Interviewer: The target is a bacterial carrier domain-containing protein, with the sequence MTRSEQLKALRADVDALVHADEATVLAALPQWDSLAILLVVSHFEHVHEIEITGAQVRACRTVGDILNLIHSLS
The starting binder is a nanobody, numbered here sequentially along its chain: QVQLVESGGGLVQPGGSLRLSCAASRSLEGALRYGWYRQAPGKERESVASHVLLFPPKYADSVKGRFTISRDNAKNTVYLQMNSLKPEDTAVYYCTTRYVEEYGKSWGQGTQVTVSS

Co-folded model of the target and the binder:
Amino acid sequence: MTRSEQLKALRADVDALVHADEATVLAALPQWDSLAILLVVSHFEHVHEIEITGAQVRACRTVGDILNLIHSLS
Amino acid sequence: QVQLVESGGGLVQPGGSLRLSCAASRSLEGALRYGWYRQAPGKERESVASHVLLFPPKYADSVKGRFTISRDNAKNTVYLQMNSLKPEDTAVYYCTTRYVEEYGKSWGQGTQVTVSS
Repeated sequence: MTRSEQLKALRADVDALVHADEATVLAALPQWDSLAILLVVSHFEHVHEIEITGAQVRACRTVGDILNLIHSLS
Repeated sequence: QVQLVESGGGLVQPGGSLRLSCAASRSLEGALRYGWYRQAPGKERESVASHVLLFPPKYADSVKGRFTISRDNAKNTVYLQMNSLKPEDTAVYYCTTRYVEEYGKSWGQGTQVTVSS
């Protein structure tokens, strides 16, 4: 799965990220809340078969940091 | 750590039905995955049914069309409806959950299901 495909798949499952790119700062997003974080974790579990936690997602600053979590375990 | 308590197991004849319940000690609102595993004597534990939020439930091929997973958030309970039971469904059934803030699954102690004439 390419980086571009990974971003597309993430945006499809997580409404808060629908207009985001890799450089987008998460804290600046109006819908970046606990539901958004839950959806990111669910996306990783279902799509990538990778167990991450809400804490790992909250530690990310940008959308690109979220995508980097795919490679840290794959 | 969440505590999970399964109930509803027992002895049932082939073709019968049972509904298993799994009471969680915490709200299921933070659970991104919940499911049921089973282990028969001399066999490895296998996934029977699971549900990840946003996605359709997933079932083992051996139980598709016969078993249904569900939950009731108001009661903090996960269910497994088992219809058309067969002797090969005989096993200890375990409830599992995974919460968004926790690595790994939590497990109950299990409930015995025996399908026998």
All the structures and binding effects discussed here come from computation; none has been measured in a laboratory.

Interviewer: Begin with G to Y at position 104, in CDR3. Which direction does the affinity for the target move?

Designer: Nowhere, by prediction; it stays put, and the starting design remains the baseline. In that design the backbone of G104 hydrogen-bonds to the target's E51, in a loop. Y104 loses that bond and only grazes E51. Elsewhere the binder's L32 comes away from the target's E45, and E101 loses both its hydrogen bond to the backbone of A55 and its salt bridge with R58. So many losses would suggest weaker binding, and the contacts don't explain why the prediction holds level.

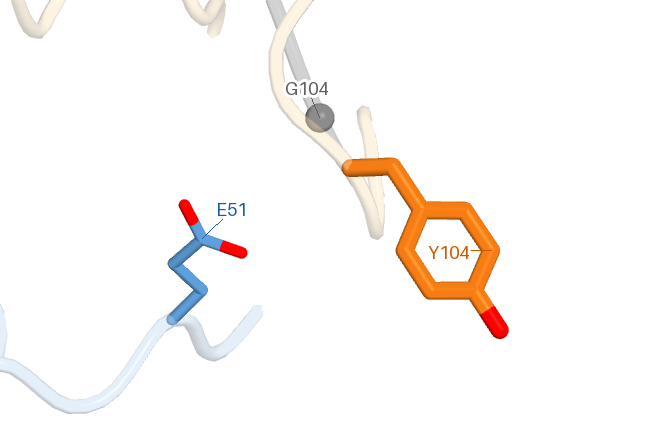
G to Y at position 104, with the old side chain in gray, the new one in orange and the target's E51 in blue. In every panel, a dashed line is a polar contact in that particular model; some don't hold up in repeat predictions, and the text doesn't count them.

Interviewer: Next is R to S at position 33, in CDR1. Might this candidate be expected to bind the target more poorly?

Designer: No; it is predicted to bind far better, so S33 joins the baseline. R33 lies against the target's helix residue E45 and forms a salt bridge with it. S33 replaces that with a hydrogen bond to the same E45. The mutation also costs L32 its contact with E45 and G104 its backbone bond to E51, so the contact list alone doesn't account for so large a gain. One possible reason is that a small polar residue satisfies E45 with less crowding, while the binder's R98 still supplies a positive charge there.

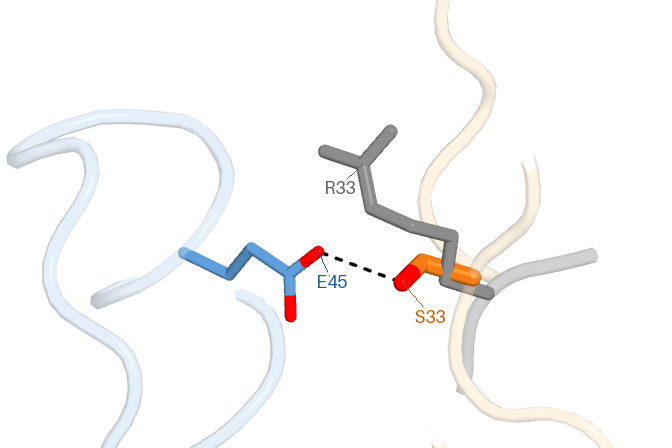
R to S at position 33, shown beside the target's E45.

Interviewer: Staying at position 33, take S to L. How would you characterise its effect on binding to the target?

Designer: Unfavourable: binding is predicted to suffer, and S33 stays in the baseline. L33 still rests against the target's E45, but the hydrogen bond is gone. Other contacts appear: L53 and G104 make backbone hydrogen bonds to S42 and E51, and Y103 settles against E51. E101, meanwhile, loses its contact with G54. The likely problem is polarity, since a leucine side chain can't hydrogen-bond and offers a charged glutamate little. The new contacts don't seem to make up for that.

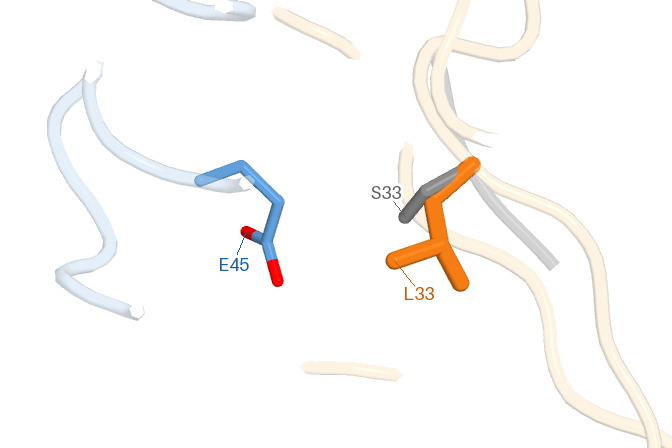
S to L at position 33, facing the target's E45.

Interviewer: Now CDR2, with F to N at position 55. Is this candidate a stronger binder?

Designer: No, it's predicted to be a weaker one, and the baseline keeps F55. The phenylalanine lies across four target residues: D13, S42, H43 and H46. N55 reaches only H46. Asparagine is smaller and polar, so it probably gives up much of the nonpolar surface that the aromatic ring buries.

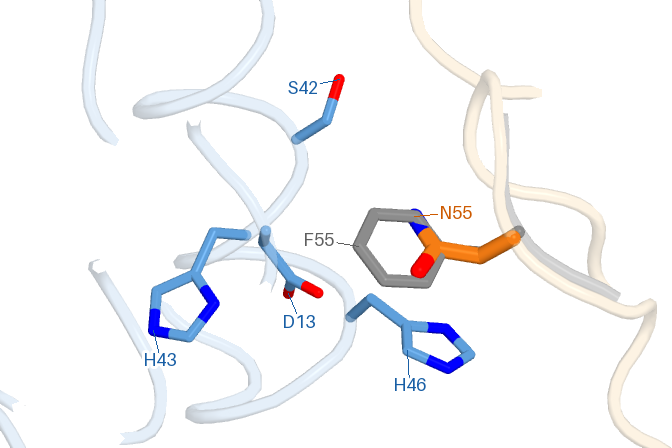
F to N at position 55, with the target's D13, S42, H43 and H46.

Interviewer: Also in CDR2, consider V to M at position 52. Could it boost binding to the target?

Designer: No, it likely reduces binding, and by a wide margin in the prediction. The baseline is unchanged. V52 nestles against the target's S42, E45 and H46, all on a helix. With M52, the model can't settle on a reliable placement of the binder, so there are no new contacts to interpret. Methionine is longer than valine, and my inference is that this spot has little room for the extra length.

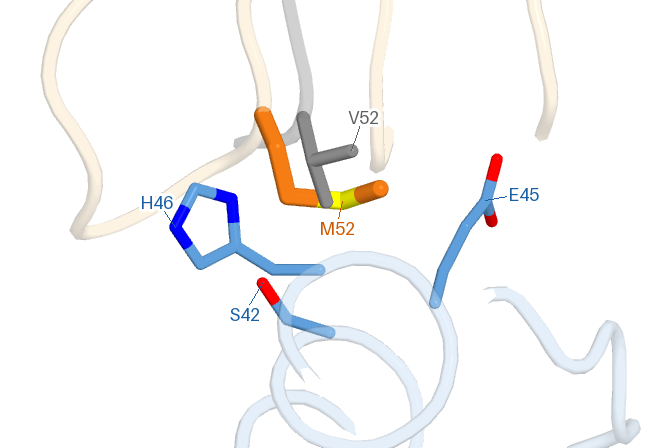
V to M at position 52, near the target's S42, E45 and H46.

Interviewer: Back in CDR3, there is V to I at position 100. Would you classify binding to the target as increased, decreased or unchanged?

Designer: Increased, according to the prediction, and I100 enters the baseline alongside S33. V100 already touches the target's L38 and V41, and its backbone pairs with the backbone of G54. I100 keeps all of that and adds side-chain contact with G54. Isoleucine is one carbon larger than valine and just as nonpolar, so the gain probably comes from filling a little more of this greasy patch.

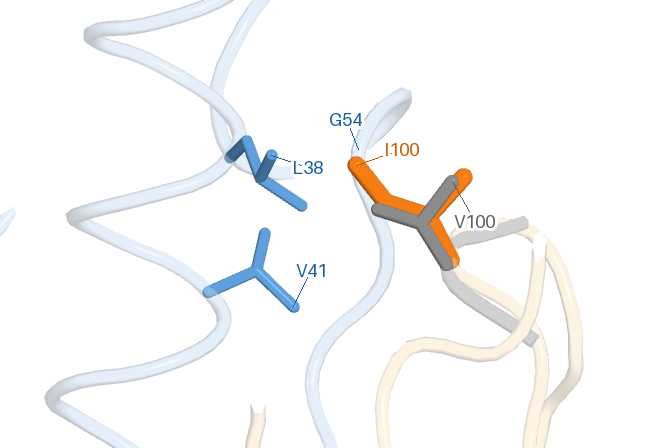
V to I at position 100, against the target's L38, V41 and G54.

Interviewer: Return to position 55 and try F to V. Which direction does the affinity for the target move?

Designer: Downward, and far, by prediction; F55 stays. The phenylalanine's contacts with the target's D13, S42, H43 and H46 have no dependable replacement, because the model finds no trustworthy position for the V55 candidate. Valine is nonpolar but short, so it probably can't span the area that the ring covers. Why it is predicted to fall further than asparagine did is something the contacts don't show.

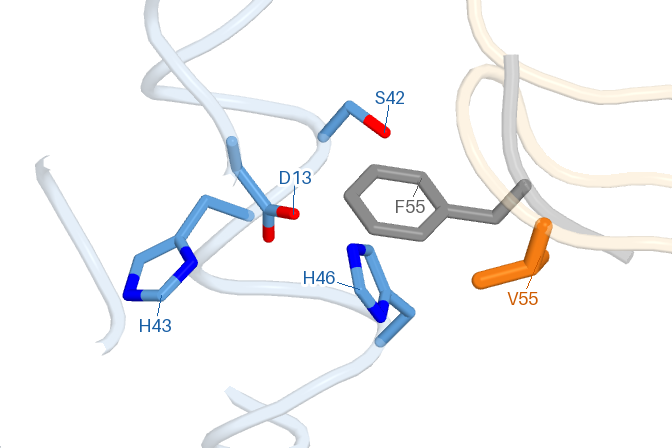
F to V at position 55, by the target's D13, S42, H43 and H46.

Interviewer: What about F to E at position 55? Might this candidate be expected to bind the target more poorly?

Designer: Yes, far poorer binding is expected, and the baseline stands. E55 keeps contact with the target's H46 but loses S42 and H43, and it brings a negative charge close to D13, which is also negative. The binder's K105 picks up a contact with E51, which doesn't rescue the prediction. Repulsion between the two acids, on top of the lost nonpolar cover, is the likely reason.

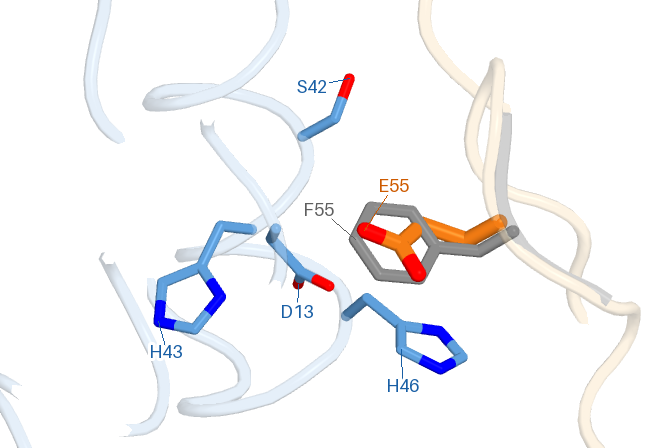
F to E at position 55, with the target's D13, S42, H43 and H46.

Interviewer: Over to CDR3 for E to K at position 101. How does it affect binding to the target?

Designer: Unfavourably: binding is predicted to suffer badly, and E101 stays. In the baseline, E101 touches the target's G54, hydrogen-bonds to the backbone of A55 and forms a salt bridge with R58. K101 has none of these and merely brushes T53. The neighbouring I100 also loses its backbone pairing and its side-chain contact with G54. The mutation reverses the charge, so a positive lysine now faces a positive arginine, which probably drives this part of the loop away.

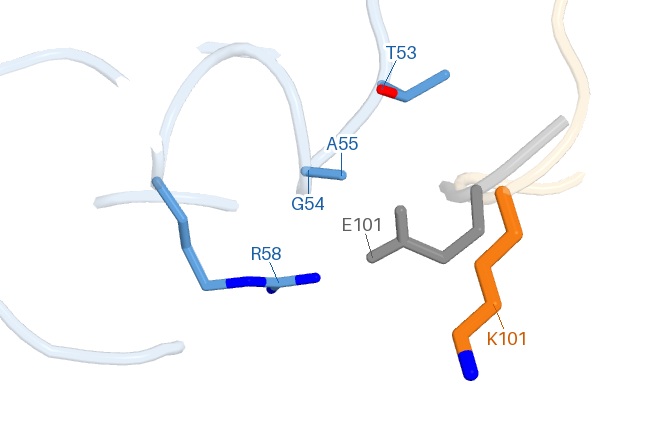
E to K at position 101, near the target's T53, G54, A55 and R58.

Interviewer: Position 55 again, this time F to Y. Is this candidate a stronger binder?

Designer: No, it is predicted to bind about as well, so the baseline keeps F55. Y55 retains contact with all four target residues, D13, S42, H43 and H46, and adds a hydrogen bond to D13. The aromatic ring that covers the surface is still there, which fits a level result. The extra bond brings no predicted gain, perhaps because the hydroxyl group gives up contact with water to make it.

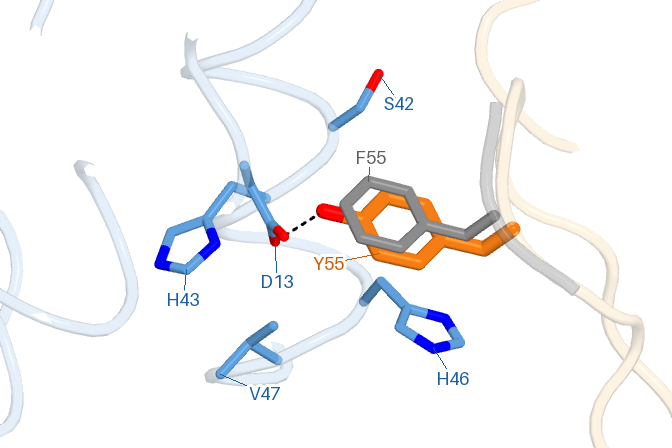
F to Y at position 55, with the target's D13, S42, H43, H46 and V47.

Interviewer: And F to M at position 55? Could that boost binding to the target?

Designer: Binding likely stays level, and F55 is kept. M55 touches the same four target residues as the phenylalanine. Nearby, the binder's L54 gains contact with L38, P56 with H46, and K105 with E51, yet the prediction doesn't rise. Methionine is long, flexible and nonpolar, so it can presumably cover this surface without an aromatic ring.

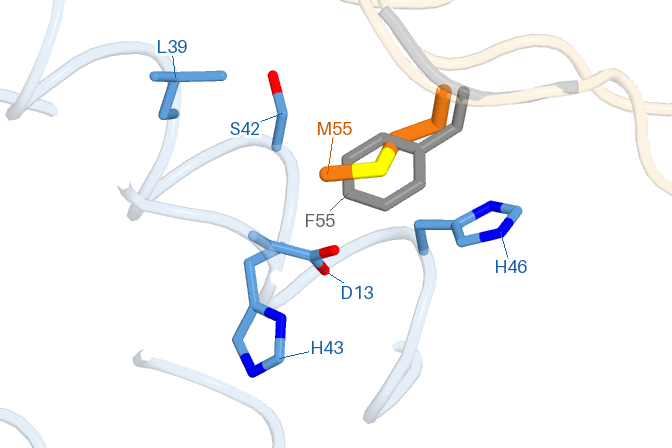
F to M at position 55, beside the target's D13, L39, S42, H43 and H46.

Interviewer: Turn to V to Y at position 52. Is binding to the target increased, decreased or unchanged?

Designer: Decreased, and by a large predicted margin; V52 remains. The valine's contacts with the target's S42, E45 and H46 can't be compared with new ones, because the model again fails to place the binder with any confidence. Tyrosine is much bulkier than valine, so lack of space is the likeliest explanation, as it was for methionine.

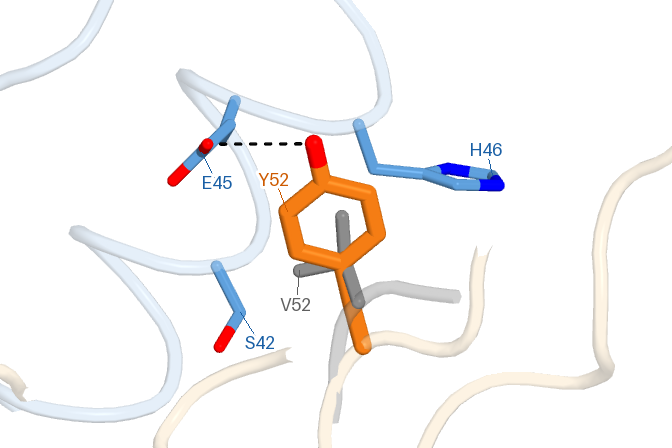
V to Y at position 52, facing the target's S42, E45 and H46.

Interviewer: Next along CDR2 is L to M at position 54. Which direction does the affinity for the target move?

Designer: Nowhere, as far as the prediction can tell, and L54 stays. Both side chains rest on the target's L39, a helix residue. Leucine and methionine are both nonpolar and similar in size, so an even result is unsurprising.

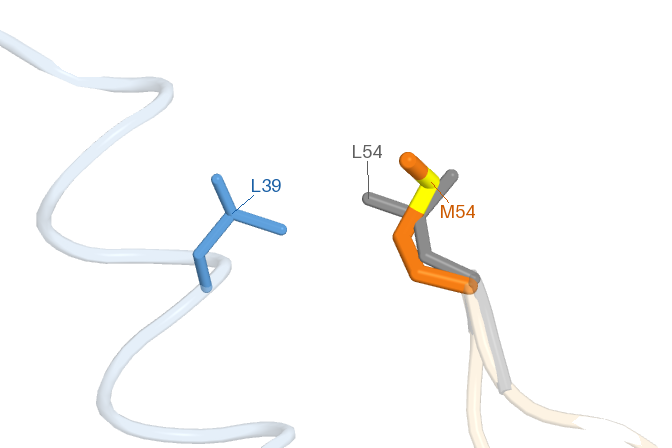
L to M at position 54, against the target's L39.

Interviewer: At the same position, take L to F. Might this candidate be expected to bind the target more poorly?

Designer: No; it is predicted to bind better, and F54 joins S33 and I100 in the baseline. L54 touches only L39 on the target, whereas F54 reaches both L38 and L39. The larger aromatic side chain probably buries more of this leucine-rich surface.

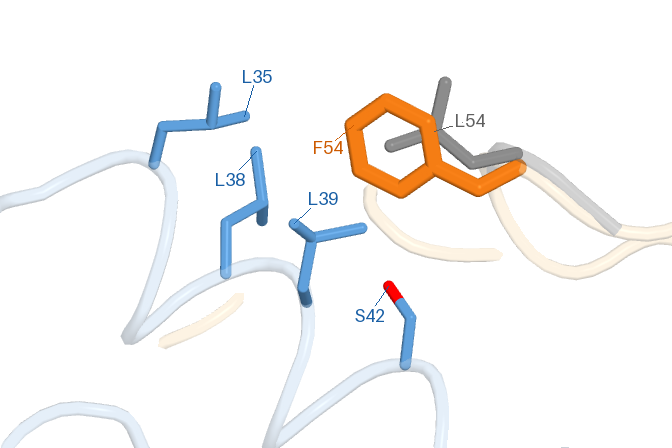
L to F at position 54, over the target's L35, L38, L39 and S42.

Interviewer: Position 104 comes up again, with G to D. How would you characterise its effect on binding to the target?

Designer: Neutral: binding is predicted to be unaltered, and G104 stays. In the current baseline, G104 has only slight contact with the target's E51. D104 places a negative charge near that negative glutamate, which would normally be unwelcome. The predicted cost is negligible, perhaps because this position is only loosely engaged with the target.

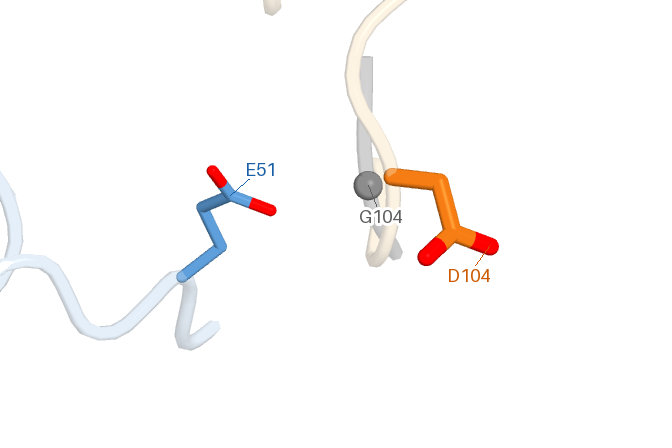
G to D at position 104, close to the target's E51.

Interviewer: Then reverse the charge, with G to K at position 104. Is this candidate a stronger binder?

Designer: No, it is predicted to bind about as well, and the baseline doesn't change. A lysine could in principle attract the target's E51, but K104 holds no lasting contact with the target. An opposite charge probably helps little unless the side chain stays near its partner.

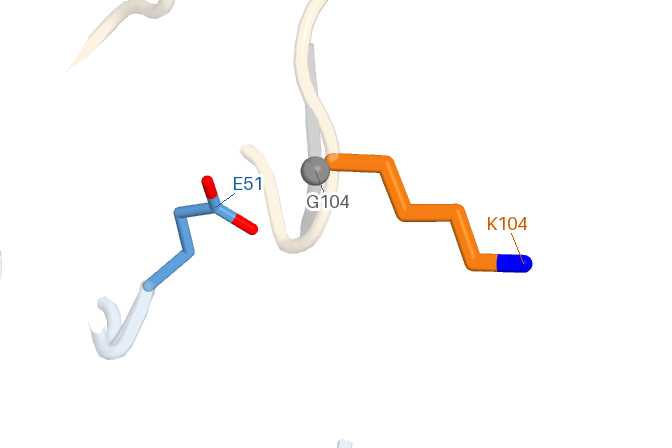
G to K at position 104, near the target's E51.

Interviewer: And G to V at position 104? Could it boost binding to the target?

Designer: Binding likely stays level, so G104 is kept. The glycine's faint contact with the target's E51 disappears, and V104 forms no stable contact instead. There was little to lose here, and a nonpolar side chain has little to offer a charged glutamate.

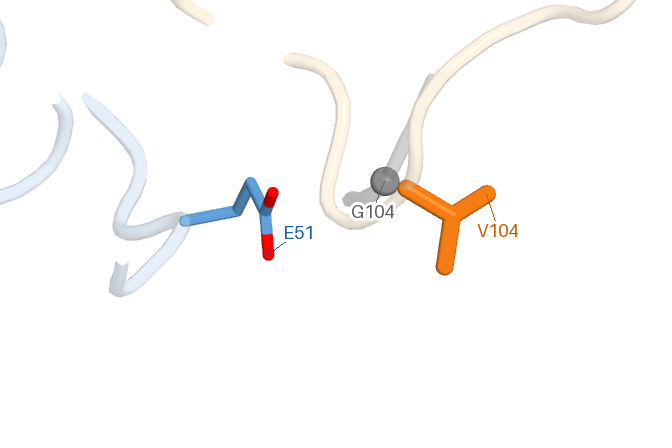
G to V at position 104, by the target's E51.

Interviewer: With F54 now in place, V to Y at position 52 is tried once more. Is binding to the target increased, decreased or unchanged?

Designer: Decreased, again by a large predicted margin, and V52 stays. The valine still touches the target's S42, E45 and H46, and Y52 once more leaves the model without a reliable placement. The change next door at position 54 evidently doesn't make tyrosine acceptable here, which is consistent with a shortage of space.

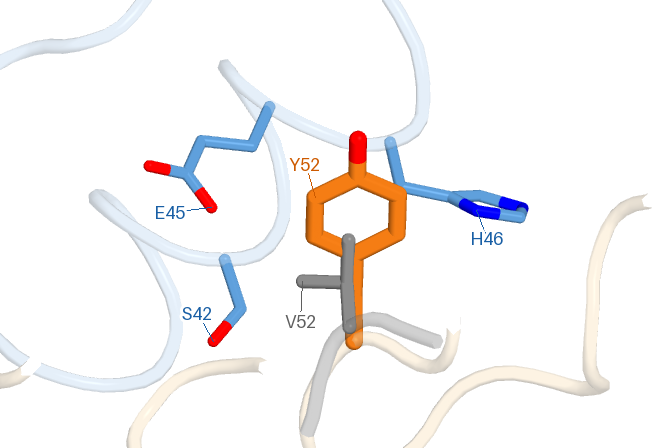
V to Y at position 52 in the F54 background, with the target's S42, E45 and H46.

Interviewer: Which design is the overall best, then?

Designer: The last baseline, which carries R to S at position 33, V to I at position 100 and L to F at position 54. It is predicted to bind far better than the starting design, and its modelled interface is confident. Its sequence is QVQLVESGGGLVQPGGSLRLSCAASRSLEGALSYGWYRQAPGKERESVASHVLFFPPKYADSVKGRFTISRDNAKNTVYLQMNSLKPEDTAVYYCTTRYIEEYGKSWGQGTQVTVSS

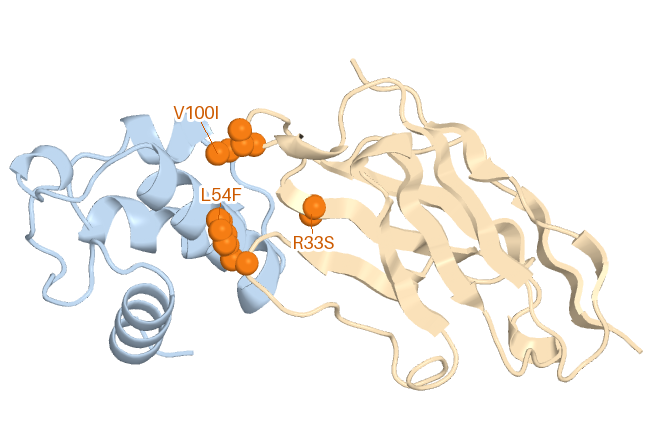
The whole final complex, with the target in pale blue, the binder in pale orange and the side chains that differ from the start as orange spheres.

Interviewer: What does this target want from a binder?

Designer: The predictions favor nonpolar side chains over the helix surface around L38, L39 and V41. Position 54 does best with phenylalanine, and position 100 with isoleucine. Position 55 needs a large, mostly nonpolar side chain that spans D13, S42, H43 and H46. Phenylalanine, tyrosine and methionine are predicted to be equivalent there, while asparagine, valine and glutamate all lose.

Position 52 favors compact valine, and both larger residues tried are predicted to fail badly. At position 33, facing E45, small and polar serine is favored over both arginine and leucine. Position 101 favors glutamate, which pairs with R58, over lysine. Position 104 tolerates almost anything, so it is a poor place to look for gains.

The target also presents acids at E45, E49 and E51, and the binder's R98, K58 and K105 form salt bridges with them in the final model. Those three positions were never varied, so their importance is only an inference. What to avoid is extra bulk at 52, a negative charge near D13 and a positive charge near R58.